# Tuning an antibody Fv against a four helix bundle protein

The target is a four helix bundle protein from Glaciecola: MYQYQLDSYERAVRAQNCGHDVDIIDCYVHLGLQRAQQCQTGADTRRVYFRVISTLEEAMCDHLLSAHWRQHCFRVIKRLTPLIFEILNENEYRKLIAKISSLAEYFLPTKRSQQSR

The starting Fv, with VH and VL each numbered sequentially: VH: QVHLVQSGSELKKPGASVKVSCKASGYSIESAPMKWVRQAPGQGLEWMGWIIPLPSTTAYAQGFTGRFVFSLDTSVDTAFLEISSLKTEDTGIYYCATPLQDDSEYSVFVKGDFFVWGRGTLVTVSS VL: QSVLTQPPSASGTPGQSVNISCSGSSSNSGINYVYWYQQLPGTAPKLLIYRNNQRPSGVPDRFSGSKSDTSASLAISGLRSEDEADYYCATTDSINGIWLFGGGTKLTVL

Structure prediction before any mutation:
Amino acid sequence: MYQYQLDSYERAVRAQNCGHDVDIIDCYVHLGLQRAQQCQTGADTRRVYFRVISTLEEAMCDHLLSAHWRQHCFRVIKRLTPLIFEILNENEYRKLIAKISSLAEYFLPTKRSQQSR
Amino acid sequence: QVHLVQSGSELKKPGASVKVSCKASGYSIESAPMKWVRQAPGQGLEWMGWIIPLPSTTAYAQGFTGRFVFSLDTSVDTAFLEISSLKTEDTGIYYCATPLQDDSEYSVFVKGDFFVWGRGTLVTVSS
Amino acid sequence: QSVLTQPPSASGTPGQSVNISCSGSSSNSGINYVYWYQQLPGTAPKLLIYRNNQRPSGVPDRFSGSKSDTSASLAISGLRSEDEADYYCATTDSINGIWLFGGGTKLTVL
């Protein structure tokens, strides 16, 4: 596996500069989770999960990116939180989900606006 | 209500393969990870790993790499566990489990404390 | 390899109390959240305690949990014959998202 492939996908997720295909986001997360499985310590594993979550969070909050892209970042964060729950203590987890939920409510369109895609 | 329906008992010979299914109803399997747990006769629970949808990303616990494969078929909301080159020590009950989902639009507050479990699939491997 | 250690068996008489211990190995960075599952014969595990000491709706208050840095305990007071089951601790803190179970404790009510 090429070790720089994750960095390339990460930049594409942040910038949406390789088209509008959300499969790029899914591929980024896949590579991130594979990297996490190769870690030797719990600290390194947590660092990779936070890197992936931070990237998705930043893209979700970037108004220059399309709404569909930003909404998909949030959907992926929701899929990952059960796994993140298992590796964080209660305080870290509650802090993380409160932050992301607040940011999603502020930055993402409502379901009513989503009907106009 | 979220419900996991597992396939029926299997009786196999060593060297054969088995594919256990776990069908979700009440939600789409694209929305959450699926976990697999084994319980050998008279023994405790063993976490085997998980599969997360899209792209299908898997993690396997030590001892479950190689012969054990998780997969998803989202068109029928079904998760699969396939075990190849069966050994007698693979005999046991195989459970699927998925986290209970949060209905809130903008909440990532998944109830990771609570899992919905299938009833288990008994796989018996004997010569 | 990381393990959660439980005594293989425990016993008590109706009306008494019993404690079931759960301790982490040095391979874990510690035990974060501890969960307890009850498994009656021939059934899937049922969640009994979550987040160290919380009870789901429908679980009697005679079941309680506690946790220290590397160990946890399930206490059952007012033992009843229907409490005879296998009890497993589990943790949400693992490397690579690995869900870790204890070996289980068979509780006998005499």

All structures and outcomes here are computed, with the effect of each substitution inferred from a predicted interface rather than measured.

Round 1. Making VH W50->T and VL G97->W within the binding region strongly disfavors predicted binding. In the starting design, VH W50 in CDR-H2 rests against target L83, while VL G97 in CDR-L3 just grazes target E86 and I87. The variant has no reliably modelled binding position, so its contacts are unknown. Threonine may be too small to cover L83, or tryptophan too large for the space a glycine occupies. The starting design remains the baseline.

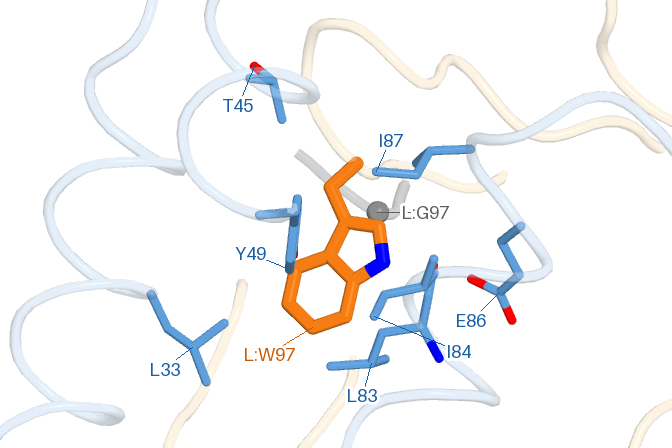
VL G97->W laid onto the earlier pose near target L83, E86 and I87, with the old side chain gray, the new one orange and target residues blue. Only one of the repeated predictions is pictured each time, with dashes for its possible hydrogen bonds; the discussion ignores those that don't recur across predictions.

Round 2. Introduce VH T57->P and VH F109->I and what you get is a steep decline in predicted binding. T57 in CDR-H2 hydrogen bonds to target H30 and lies against L33, and F109 in CDR-H3 leans on target I97. The variant again cannot be placed with confidence. Proline lacks threonine's hydroxyl and constrains the backbone, while isoleucine offers less surface than phenylalanine, so either could be responsible. Neither is kept.

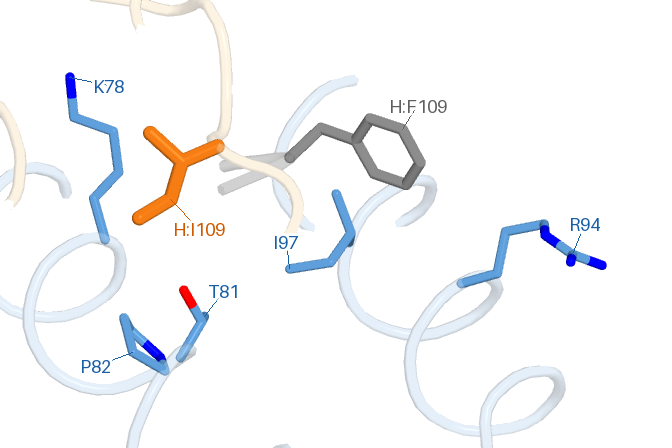
VH F109->I with target K78, T81, P82, R94 and I97.

Round 3. The VH E105->S and VL S94->M changes are predicted to hurt binding badly. VH E105 in CDR-H3 hydrogen bonds to the backbone of target K111, and VL S94 in CDR-L3 sits at the fringe of target E86 and I87. No dependable complex emerges for the variant. Serine may not reach K111, and methionine may crowd its neighbors, but both ideas are inferences from the old structure. The baseline stands.

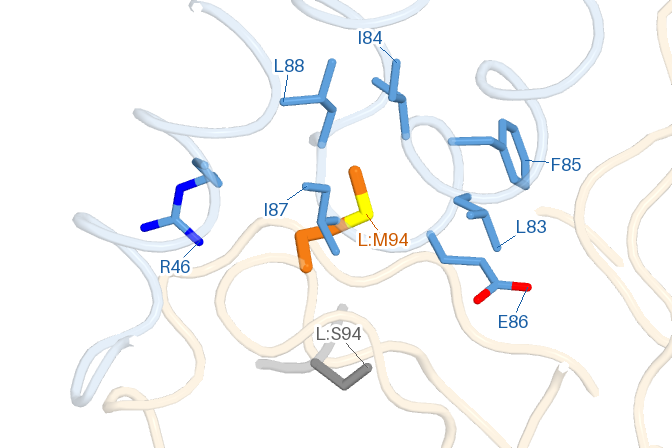
VL S94->M laid onto the earlier pose, with target R46, E86 and I87 among the surrounding residues.

Round 4. For VH S56->N with VH D113->I, the predicted effect is favorable for binding. Position 56 in CDR-H2 goes from brushing target H30 to having no consistent contact. Position 113 in CDR-H3 lies against target F85 both before and after, but now presents a hydrocarbon to that ring instead of a charge. That better match is a plausible source of the gain, though the pair is not tested apart. Elsewhere, VL W99 picks up target E86 and VL Y33 loses its hydrogen bond to target E90. Both substitutions enter the baseline.

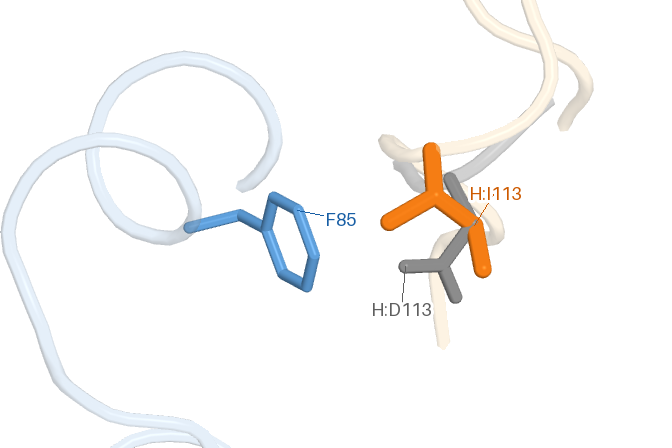
VH D113->I beside target F85.

Round 5. Placing VH F114->S and VL S29->D in the binding loops favors predicted binding. Position 114 in CDR-H3 has no lasting target contact in either form. In CDR-L1, where S29 had none either, D29 nestles against target G42 and hydrogen bonds to the backbone of G42 and A43. A carboxylate is a good acceptor for exposed backbone NH groups, which may explain the gain, although S114 could contribute indirectly. VH L54 also gains target L80, while VH Y106, V108 and V110 each give up some contact. Both substitutions are carried into the new baseline.

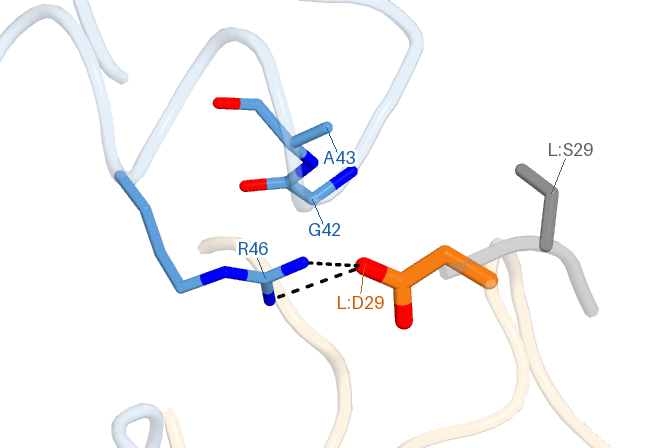
VL S29->D with target G42, A43 and R46.

Round 6. Introduce VH L54->V and VH P99->H and predicted binding drops sharply. L54 in CDR-H2 spans target D26, V76, R79 and L80. The shorter valine keeps D26 and R79 and adds V29, but lets go of V76 and L80. In CDR-H3, P99 sits against target P82, and histidine extends that contact to F85 and E86, with hydrogen bonds to E86 and the P82 backbone. Those additions do not rescue the pair, perhaps because leucine's nonpolar reach or proline's rigidity matters more. The baseline is unchanged.

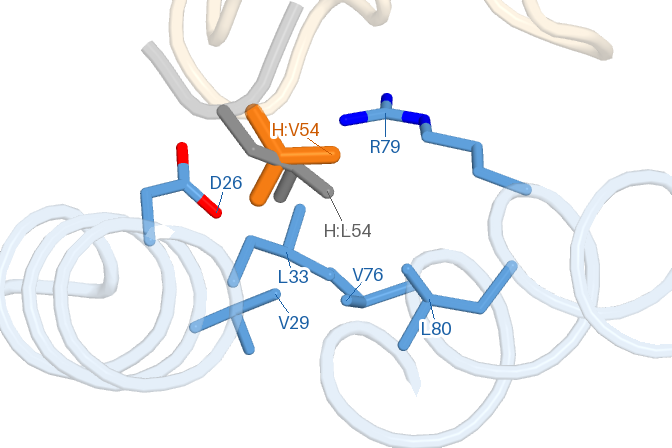
VH L54->V among target D26, V29, V76, R79 and L80.

Round 7. The VH E30->Q and VH V108->Y changes hurt predicted binding. Position 30 in CDR-H1 keeps its backbone hydrogen bond to target R79. In CDR-H3, V108 only skims target I97 and S101, whereas tyrosine settles against I97. VH L54, meanwhile, loses touch with target R79. Removing a negative charge near that arginine might cost something, but the contacts give no clear explanation. The pair is dropped.

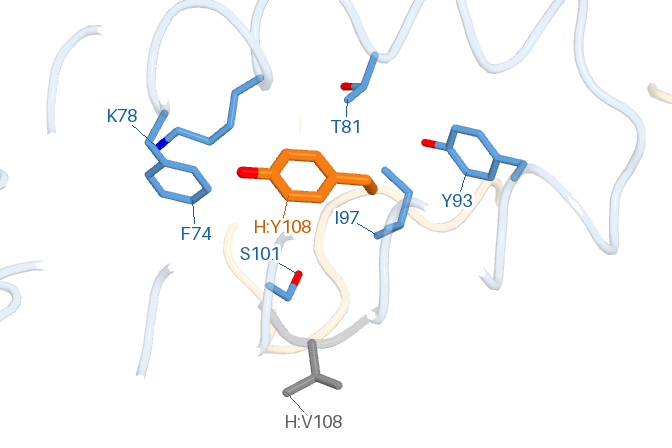
VH V108->Y near target I97 and S101, with the old binder laid onto the new pose.

Round 8. For VH L54->Q with VH Q101->N, the predicted effect is highly unfavorable. Glutamine at 54 gives up target V76 and L80 and hardly reaches D26 and R79. Q101 in CDR-H3 hydrogen bonds to target T81, Y93 and the K78 backbone, while asparagine, one carbon shorter, loses these bonds and only grazes P82. Both positions seem to need the right reach, and position 54 probably needs nonpolar character too. The baseline keeps L54 and Q101.

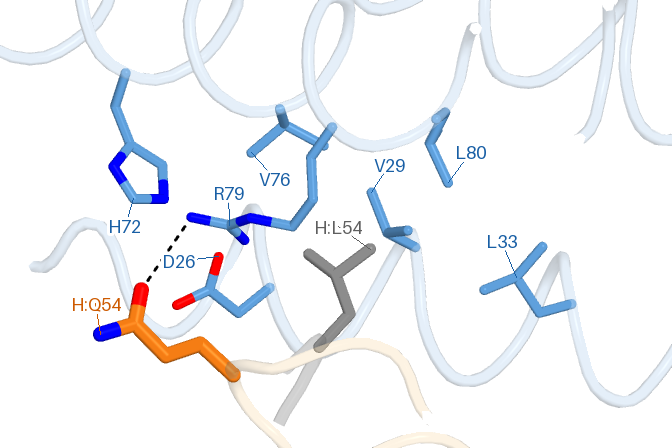
VH L54->Q with target D26, V76, R79 and L80.

Round 9. Within the binding region, VH T58->E and VL D29->I together disfavor predicted binding. VH position 58 in CDR-H2 retains its hydrogen bond to target Q37, which uses the binder's backbone. Isoleucine at VL 29 has no side-chain acceptor, and the link to target G42 and A43 disappears. VH Q101 also loses its bond to target T81, and around target F85, VL Y33 and Y35 move in as VL Y50 and R51 lose contacts. Losing the aspartate is the likelier cause, though it is not isolated. Neither substitution is retained.

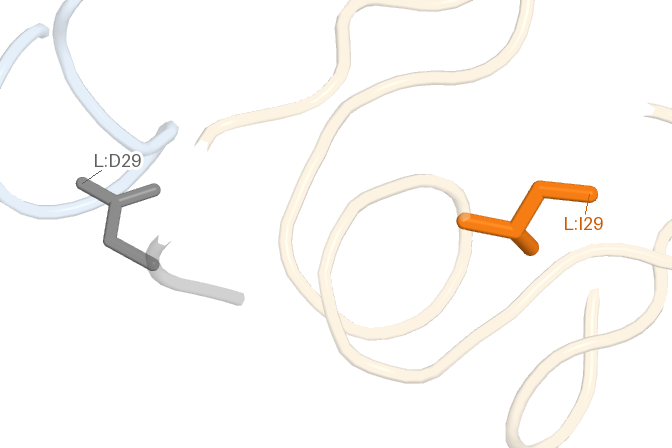
VL D29->I, with the old binder laid onto the new pose and no target residue close enough to draw.

Round 10. Introduce VH P99->G and VH I113->M and the result is a large decline in predicted binding. Glycine leaves target P82, and methionine lies against target E86 instead of F85. VH Q101 loses its bond to target T81 as well. Glycine may loosen CDR-H3 where proline braces it, and a flexible methionine may cover the F85 ring less well than branched isoleucine. The baseline holds.

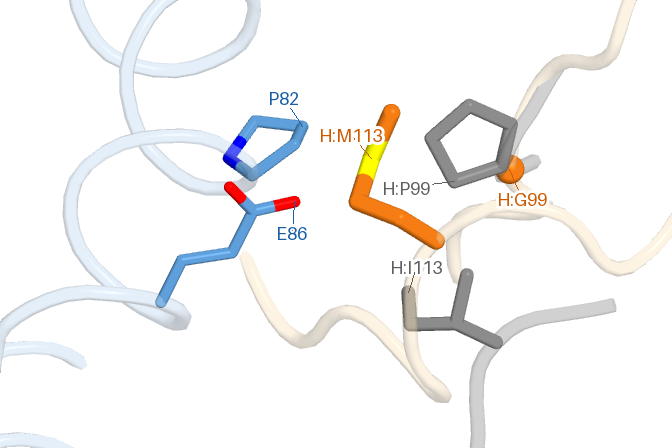
VH I113->M and VH P99->G near target P82 and E86, with the old binder laid onto the new pose.

Round 11. The VH Y106->L and VL T92->K changes are expected to hurt binding severely. VH Y106 in CDR-H3 lies across target F74, A104 and E105. Leucine keeps F74 but trades the others for K78, I100 and S101. In CDR-L3, VL T92 scarcely meets target E86, while lysine presses against it and hydrogen bonds to the L88 backbone. VL R51 in CDR-L2 loses its bonds to the target F85 and L88 backbone, so the new contacts may come at the cost of better ones. Both are discarded.

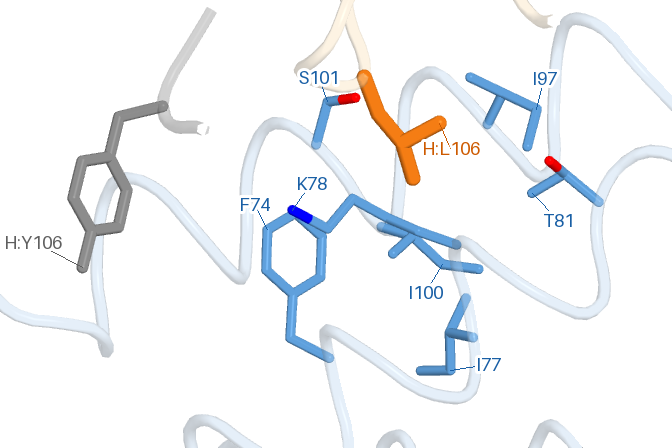
VH Y106->L with target F74, K78, I100 and S101, the old binder laid onto the new pose.

Round 12. For VH Y106->W with VH I113->N, the predicted effect is very unfavorable. Like leucine, tryptophan keeps target F74 but abandons A104 and E105, this time for K78, T81, I97 and S101. An aromatic ring alone evidently does not reproduce tyrosine's fit. N113 still touches target F85, but puts a polar group back against it. The VL R51 bonds to the target backbone vanish again, as does the bond from VH Q101 to target T81. The baseline stays put.

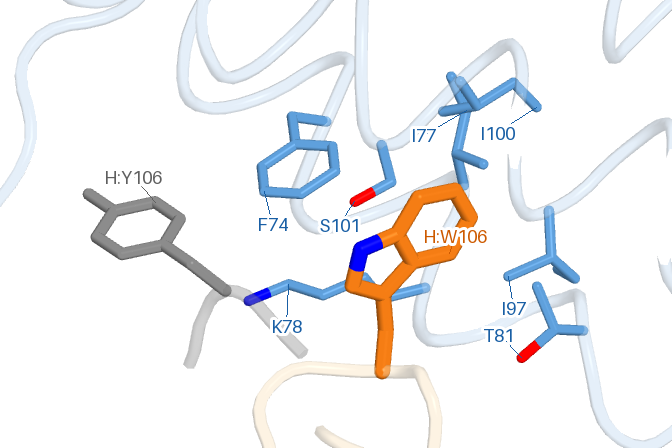
VH Y106->W with target F74, K78, T81, I97 and S101, the old binder laid onto the new pose.

Round 13. At the interface, VH I52->L with VL Y50->I disfavors predicted binding. VH I52 in CDR-H2 fits against target R79 and L80, whereas leucine makes only glancing contact there and with L33 and L83. Nearby, VH P53 loses its backbone bond to target R79 and VH L54 loses target L80. VL Y50, a framework residue, rests on target F85, which isoleucine hardly reaches. Both replacements are hydrophobic, suggesting that shape matters at least as much as greasiness. Neither goes forward.

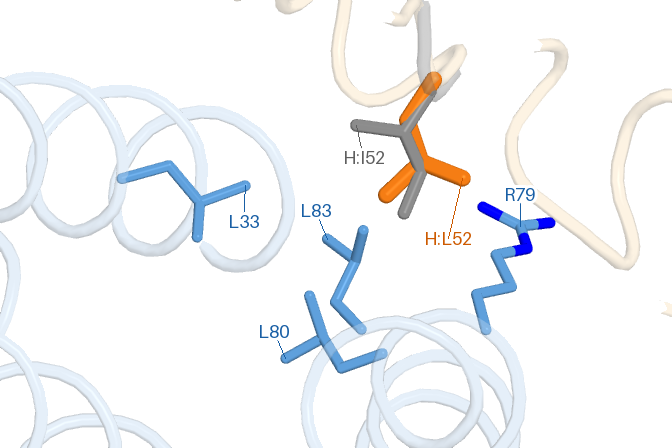
VH I52->L among target L33, R79, L80 and L83.

Round 14. Introduce VH S31->N and VL D29->V and you get a decline in predicted binding. VH position 31 in CDR-H1 stays peripheral, brushing target K78 and R79 before and only R79 after. Valine at VL 29, like isoleucine, loses target G42 and A43, and VL Y50 and R51 again lose contacts with target F85. The repetition supports a role for aspartate in holding VL in place. The baseline is retained.

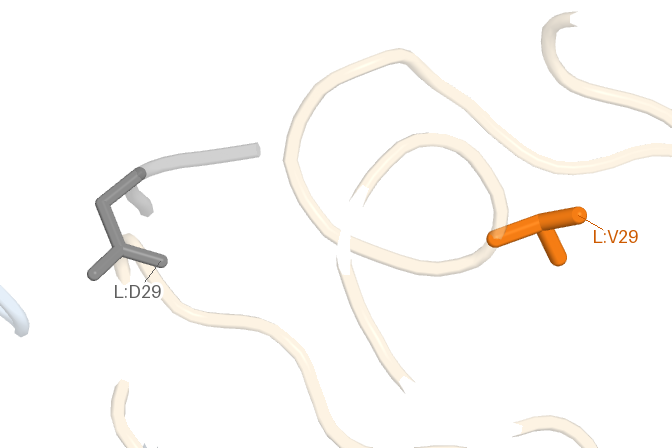
VL D29->V, with the old binder laid onto the new pose and no target residue near enough to show.

The best design is the one from round 5, carrying VH S56->N, VH D113->I, VH F114->S and VL S29->D. Its interface is confidently modelled, and it is predicted to bind far better than the start.

Final sequence: VH: QVHLVQSGSELKKPGASVKVSCKASGYSIESAPMKWVRQAPGQGLEWMGWIIPLPNTTAYAQGFTGRFVFSLDTSVDTAFLEISSLKTEDTGIYYCATPLQDDSEYSVFVKGISFVWGRGTLVTVSS VL: QSVLTQPPSASGTPGQSVNISCSGSSSNDGINYVYWYQQLPGTAPKLLIYRNNQRPSGVPDRFSGSKSDTSASLAISGLRSEDEADYYCATTDSINGIWLFGGGTKLTVL

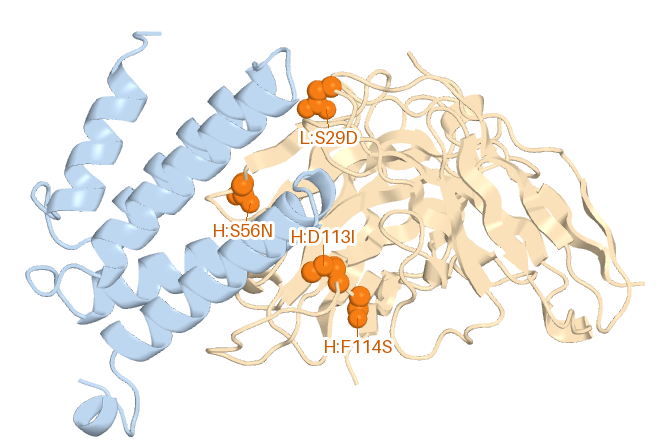
The final complex, with the target pale blue, the binder pale orange and the side chains that differ from the start shown as orange spheres.

The predictions favor a binder that covers the target's surface from V76 to E86 with well-fitted nonpolar side chains. VH I52 and L54 serve target R79 and L80, VH W50 covers L83, VH P33 and P99 meet P82, and VH I113 and VL Y50 rest on F85. Further along the bundle, tyrosine at VH 106 suits target F74, A104 and E105.

Polar groups are favored where they reach specific partners: aspartate at VL 29 for the target G42 and A43 backbone, glutamine at VH 101 for K78, T81 and Y93, and threonine at VH 57 for H30. VH K35 forms a salt bridge with target E86, and VL R51 bonds to the target F85 and L88 backbone.

Because every substitution comes paired, the cautions are inferences. The predictions argue against hydrophobes at VL 29, polar residues at VH 113, shorter or polar residues at VH 54, and replacing VH P99 or Y106. They also discourage chasing new contacts that displace the existing ones.